User: The target is a peptidase M41 domain-containing protein, possibly just one domain of it: MSGLNFRTERRTDWHFDVRSGMTTRNPMPELPPGVSVTGALDLPVDELRRALATHEAGHAVVLLHFGAPFERVYIRDDLGVAPDHAGSGGAVVLGTTWSTPLLDGLTMLAAGERAQDRWLRENGRWNAKRGWVTELAAIGDRRDIYEAVQDAFDEDVTFNTGDDPCRDLAALHNHTDALLNALWGQVGRIADALTRHGALTEAQAAEAAGFTTDGQKPKRWWGR

The starting design is a 63-residue minibinder: MSTKNKFNHDEFVVKPGESLEEAKERIAKLAEKLFEDADEPQKVFFPAKDGTIYSVTVPPKKE

This is the structural model for those sequences.
């Protein structure tokens, strides 16, 4: 009998995985030895590239939506699938410091995994293993979210036992999904451009999404 | 509350020779002062030397 019996302290269908240290709704199959997290998505290289681009596009679109500056967004040439590589398939890079209200920052952190999950579902590629791997690839973002909730409220994040997206991960995911739904065209355009070019500056991402052509606010990031 | 924030760029980044934990502690204290009148928690994102994203969270003012 497995020690991963899916116990949750909140009496939900969310459960804690001791191997990864994450709480998830997905079954957690063992990863094959020597397979990177991104390699475990088990997708053809062109679809893997697009799934990872969509992950980063989720982060980027939310940054653009809130007017938060970033230097560039990229996906790795090797997509993070080398047998001895444990890194991510891409990232957003900052060149300067900025702040947001907590919810906006948490939304940005959640947006990568939520965009990737949606892309997999819409393209007939989602299964529970890929859902799990998508969450695992976002473990850094998850840990930043958990730390932020602790720092803001002196409380542990909860999982589907409340409706405050600043305190409950399921509520945050619902909030993030709603924003991404409103911006899904923009996500797709950034992901298309990122797939083609491998990297985009903020200006290139904004142009791809259409923000600069929509009469966007001035780019003074900490003003309205 | 969200109308305007001014950052002294040189103070809100990881400094040469500073550990990540030292930078987080220092930046959190600076941000607490900057956001002393904020009604809601704030999240401050800052780059390391290589552009890697780090952050601190400022709880709401209690006073």
């Amino acid at each position: 009998m497995s020690g991963l019996n899916f116990r949750t302290e909140r009496r939900t269908d969310w459960h804690f995985d001791v191997r990864s240290g994450m709480t998830t709704r997905n079954p957690m199959p063992e990863l094959p030895p020597g397979v990177s997290v991104t390699g475990a998505l088990d997708l053809p290289v062109d679809e893997l590239r697009r799934a990872l681009a969509t992950h980063e596009a989720g982060h980027a679109v939310v940054l653009l939506h809130f007017g938060a500056p970033f230097e560039r967004v990229y996906i790795r040439d090797d997509l993070g699938v080398a047998p001895d590589h444990a890194g991510s398939g891409g990232a957003v890079v900052l060149g300067t410091t900025w702040s947001t209200p907590l919810l906006d920052g948490l939304t940005m952190l959640a947006a990568g995994e939520r965009a990737q999950d949606r892309w997999l579902r819409e393209n007939g590629r989602w299964n529970a293993k890929r859902g799990w791997v998508t969450e695992l690839a976002a473990i850094g973002d998850r840990r930043d979210i958990y730390e932020a909730v602790q720092d803001a409220f002196d409380e542990d994040v909860t999982f589907n036992t409340g409706d405050d997206p600043c305190r409950d991960l399921a509520a945050l995911h619902n909030h993030t999904d709603a924003l991404l739904n409103a911006l899904w065209g923009q996500v797709g355009r950034i992901a298309d451009a990122l797939t083609r070019h491998g990297a985009l500056t903020e200006a290139q991402a904004a142009e791809a999404a259409g923000f600069t052509t929509d009469g966007q606010k001035p780019k003074r990031w900490w003003g309205r | 509350m969200s109308t305007k924030n001014k950052f002294n760029h040189d103070e809100f980044v990881v400094k040469p020779g500073e550990s990540l934990e030292e930078a987080k502690e220092r930046i959190a204290k600076l941000a607490e002062k900057l956001f002393e009148d904020a009604d809601e928690p704030q999240k401050v994102f800052f780059p390391a030397k290589d552009g890697t994203i780090y952050s601190v969270t400022v709880p709401p003012k209690k006073e």

How does it sit?

Advisor: Every structure and outcome here is a computational prediction, not an experimental measurement. The binder's first strand pairs with a target strand, with backbone hydrogen bonds from Lys43 to target Thr100 and from Phe45 to target Trp98. Just before that strand, Pro41 bonds to the backbone of target Leu102. Phe45 also rests against target Gly105, Met108 and Leu109. On the binder's second strand, Ile53 touches target Leu94, and Thr57 meets a target helix at Ala148, Asp151 and Ala152.

User: What does the binder mutation Lys43Ile do?

Advisor: It ranks higher and becomes the best design so far. Lysine reaches target Leu102, Gly105 and Ala148 and forms a salt bridge with Asp144. Isoleucine keeps the backbone bond and settles against target Thr100 and Leu102. The salt bridge goes, as does binder Ser55's hydrogen bond to target Asp144, while binder Val44 and Pro60 gain contacts. A branched, hydrophobic side chain that favors strands probably suits this partly nonpolar spot better than a flexible, charged one.

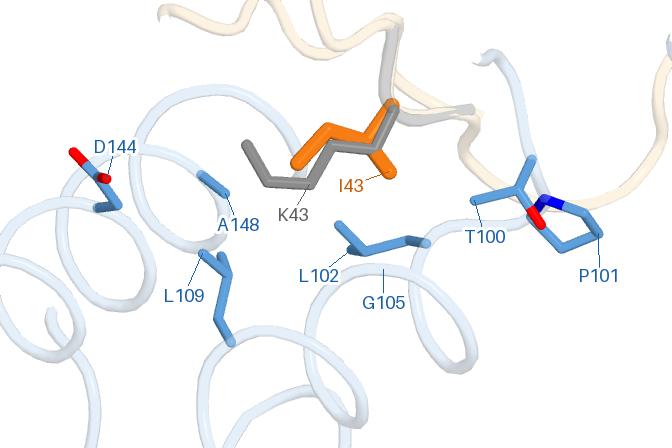
Lys43Ile near target Thr100, Leu102 and Asp144, with the old side chain gray, the new one orange and target residues blue. These views use one predicted model apiece and draw its polar contacts as dashes; the description keeps to bonds found in a majority of the models.

User: With Ile43 in place, what about Ile43Ala + Pro47Glu?

Advisor: The pair ranks far lower, and no reliable binding position emerges. Alanine removes most of the side chain facing target Thr100 and Leu102, while glutamate puts a charge where proline meets target Leu94, Thr96 and Thr97. Either could be responsible.

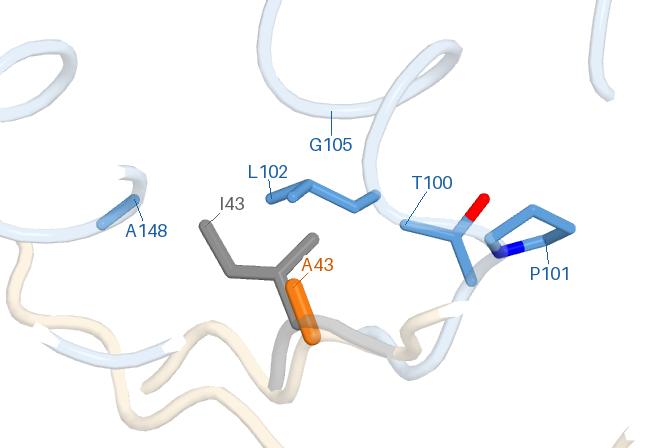
Ile43Ala beside target Thr100 and Leu102.

User: And Val44Glu + Phe46Asn?

Advisor: This also ranks far lower, with the binder's placement uncertain. In the best design so far, Val44 touches target Ser99 and Phe46 grazes target Thr97. Both replacements are polar and less inclined to form strands, so they may unsettle the pairing.

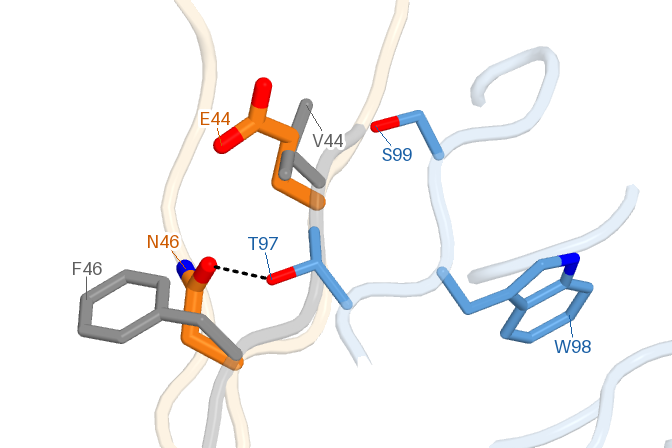
Val44Glu + Phe46Asn beside target Thr97, Trp98 and Ser99.

User: How does Phe7Leu fare?

Advisor: The ranking is essentially unchanged, so Phe7 stays. This loop residue only brushes target Thr97 and Ser99, and leucine makes no lasting contact. The ring seems to contribute little here.

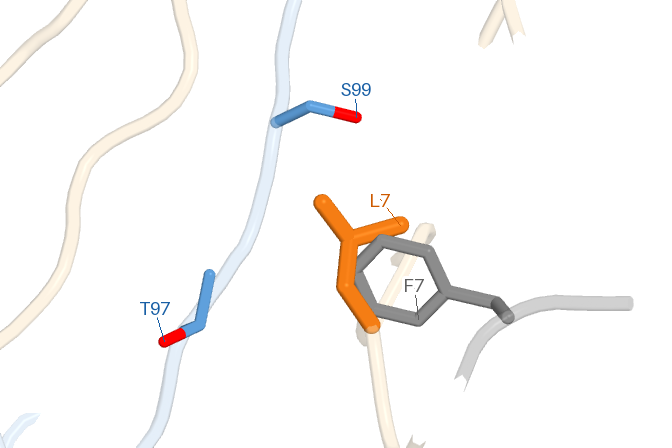
Phe7Leu near target Thr97 and Ser99, with the old binder overlaid on the new pose.

User: What happens with Ile43His?

Advisor: It ranks far lower. Histidine keeps the backbone bond to target Thr100 and the contact with Leu102, but trades side-chain contact with Thr100 for Gly105. Binder Val44 and Pro60 lose their contacts, though others appear. A flat, polar ring probably fits this site less well than isoleucine.

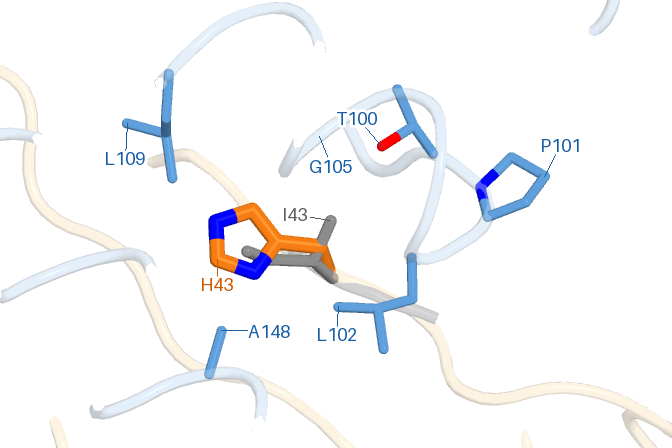
Ile43His among target Thr100, Leu102 and Gly105.

User: What about Phe7Asp + Phe46Leu?

Advisor: Together they rank lower. Asp7 loses the light contact with target Thr97 and Ser99, while Leu46 skims target Thr97 much as phenylalanine does. These small differences do not explain the drop or show which mutation causes it.

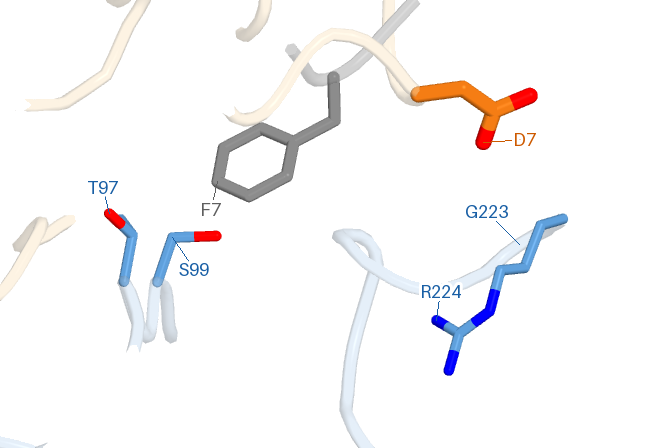
Phe7Asp with target Thr97, Ser99, Gly223 and Arg224.

User: And His9Gly + Thr57Tyr?

Advisor: That design ranks far lower and has no trustworthy pose. Glycine removes the loop side chain that hydrogen-bonds to target Thr96 and Thr97. Tyrosine adds a large ring where threonine lies against target Ala148, Asp151 and Ala152. This round cannot separate the two effects.

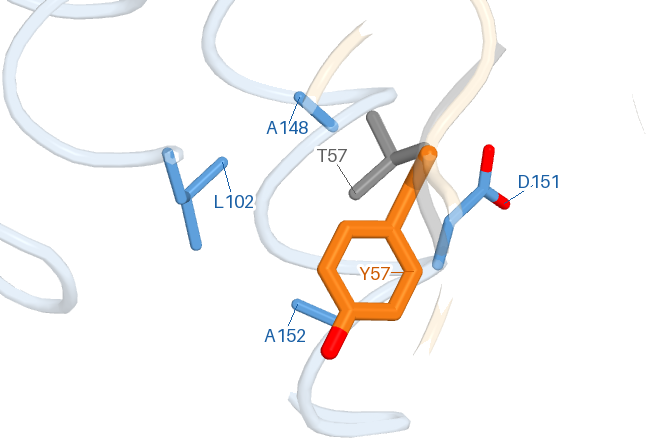
Thr57Tyr facing target Ala148, Asp151 and Ala152.

User: How does Phe35Thr + Glu40Lys compare?

Advisor: It ranks lower than the best design so far. In the binder's helix, Phe35 leans on target Ser99, which the smaller threonine hardly reaches. Glu40 touches target Pro101, whereas lysine finds no stable partner. Binder Ile43, Pro47 and Pro60 also shed contacts, so the pair may loosen the fit more widely.

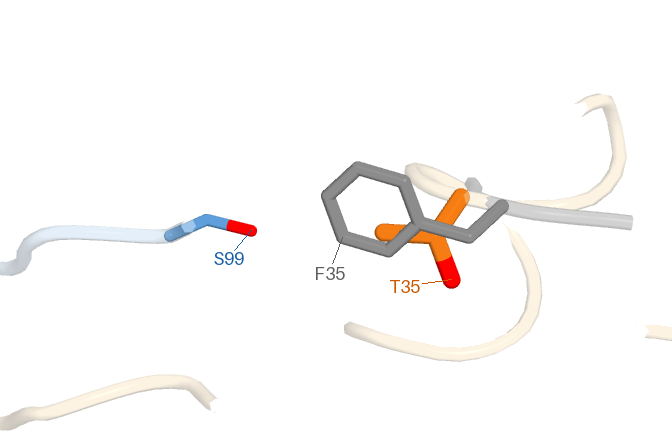
Phe35Thr next to target Ser99.

User: What does Phe7Trp + Ile53Val do?

Advisor: It ranks about level and is not carried forward. Tryptophan makes fuller contact with target Thr97 and Ser99, and valine still reaches target Leu94. Both preserve the original chemistry, which may be why they are tolerated together.

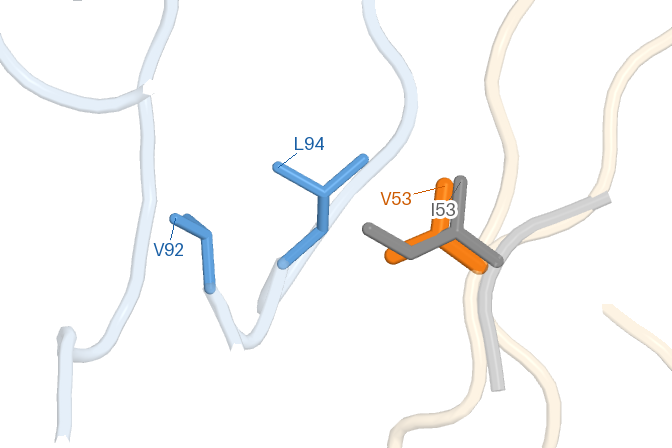
Ile53Val beside target Val92 and Leu94.

User: And Phe12Arg + Ile43Ala?

Advisor: These rank far lower. Arg12 touches target Thr97, as phenylalanine does. Ala43 keeps the backbone bond and still meets target Leu102, but its side chain no longer contacts Thr100. Both rounds containing Ala43 fall sharply, suggesting that alanine is too small, although it never appears alone.

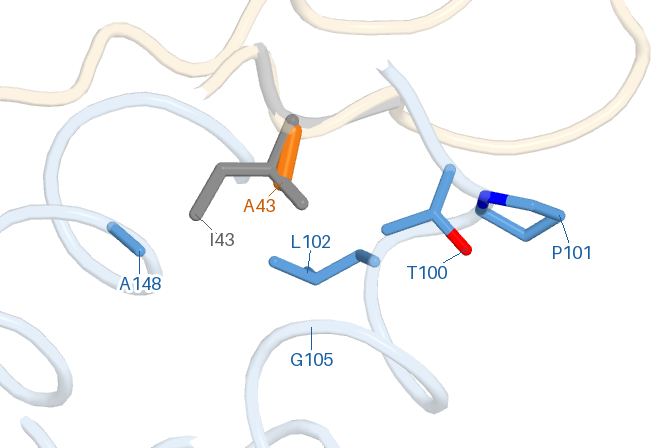
Ile43Ala near target Thr100, Pro101 and Leu102.

User: What about Val44Thr?

Advisor: There is no real change in rank, and valine stays. Threonine turns the contact with target Ser99 into a hydrogen bond. It shares valine's branched shape and liking for strands, which may matter more here than polarity.

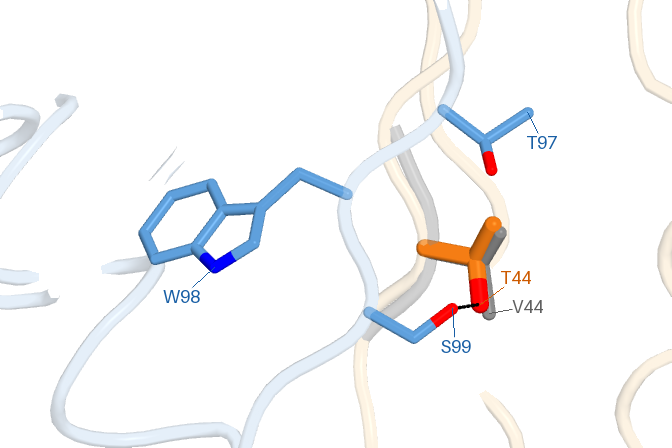
Val44Thr beside target Ser99.

User: How does Phe12Ala fare?

Advisor: It ranks about the same and is not kept. Alanine still touches target Thr97, and its backbone forms a hydrogen bond to that residue. The aromatic ring appears dispensable in this loop position.

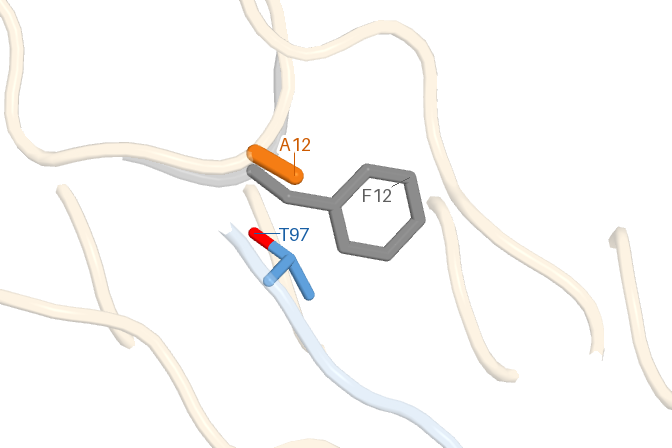
Phe12Ala next to target Thr97.

User: And Glu32Ala + Thr57Tyr?

Advisor: The combination ranks far lower. Binder position 32 has no consistent target contact either way. Tyr57 keeps target Asp151 and Ala152 but exchanges Ala148 for Leu102, and binder Pro41 and Pro47 lose contacts. Since both Tyr57 designs fall sharply, the ring probably crowds this site, though an effect of Ala32 on the binder's helix cannot be excluded.

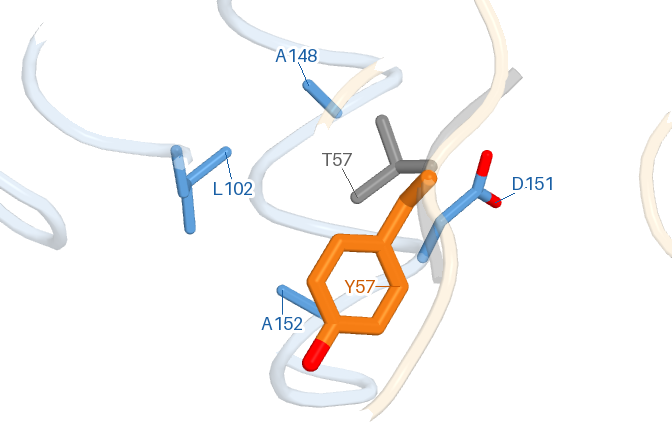
Thr57Tyr among target Leu102, Ala148, Asp151 and Ala152.

User: What happens with Lys24Arg + Gln42Glu?

Advisor: The ranking holds steady, so neither is adopted. Arginine preserves the salt bridge with target Glu147. Gln42 only grazes the target, whereas Glu42 hydrogen-bonds to target Ser99 and the backbone of Thr100. Meanwhile, binder Glu40 leaves target Pro101. The added bonds bring no net gain in predicted binding.

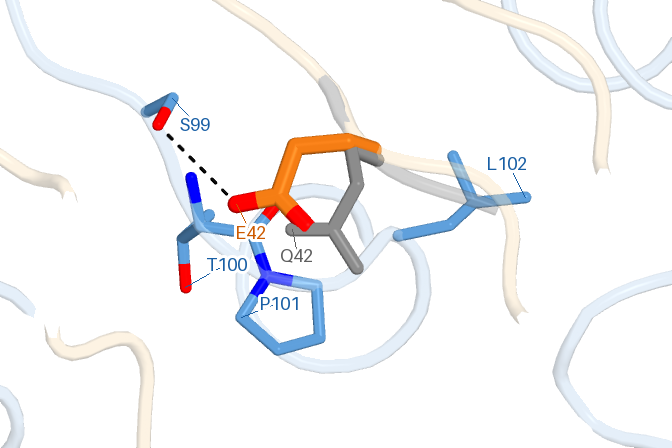
Gln42Glu alongside target Ser99, Thr100 and Pro101.

User: What does Lys6Asn + His9Gly do?

Advisor: This pair ranks higher and becomes the best design so far. Binder position 6 has no persistent target contact before or after, and Gly9 gives up histidine's hydrogen bonds to target Thr96 and Thr97. However, binder Thr3 now bonds to the backbone of target Phe66 and touches Ala68 and Trp98. A more flexible loop may let the binder's N-terminal end settle there, but neither mutation can take the credit alone. Gly9 is evidently tolerated in this setting, which adds to the suspicion that Tyr57 causes the earlier drop.

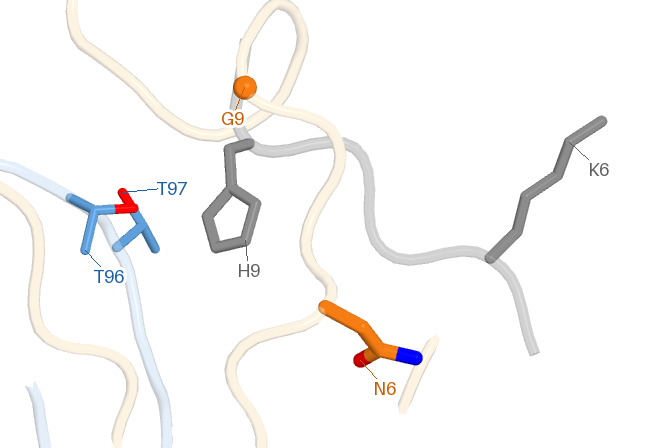
Lys6Asn + His9Gly near target Thr96 and Thr97.

User: Which design is best overall?

Advisor: The one carrying Lys6Asn + His9Gly + Lys43Ile: MSTKNNFNGDEFVVKPGESLEEAKERIAKLAEKLFEDADEPQIVFFPAKDGTIYSVTVPPKKE

It ranks far higher than the start, and its interface is predicted with confidence. The central strand pairing remains, joined by backbone bonds from binder Lys4 to target Ser99 and from binder Gly51 to target Leu94.

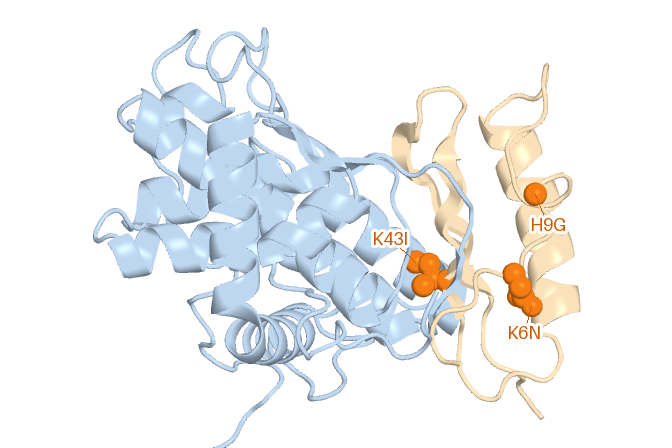
The final complex, with the target pale blue, the binder pale orange and side chains that differ from the start as orange spheres.

User: So what does this target want from a binder?

Advisor: The predictions favor a strand that pairs with target Trp98 and Thr100, flanked by hydrophobic contacts. At binder position 43, facing target Leu102, isoleucine does better than lysine and much better than histidine. Position 44 accepts branched valine or threonine. Compact Thr57 appears to suit the target helix around Ala152, and Ile53 or Val53 covers target Leu94. Either lysine or arginine at 24 pairs with target Glu147. Pro41 and Phe45 hold central contacts, though neither is varied.

The N-terminal loop is more forgiving: it needs no ring at 7 or 12, and it ranks higher with Asn6 and Gly9 together.

The predictions disfavor His43 and, from paired mutations only, Ala43, Tyr57 and the combination of Glu44 with Asn46. The pairs Asp7 with Leu46 and Thr35 with Lys40 carry smaller penalties. Added hydrogen bonds do not by themselves improve predicted binding, and a good fit along the paired strands seems to count for more.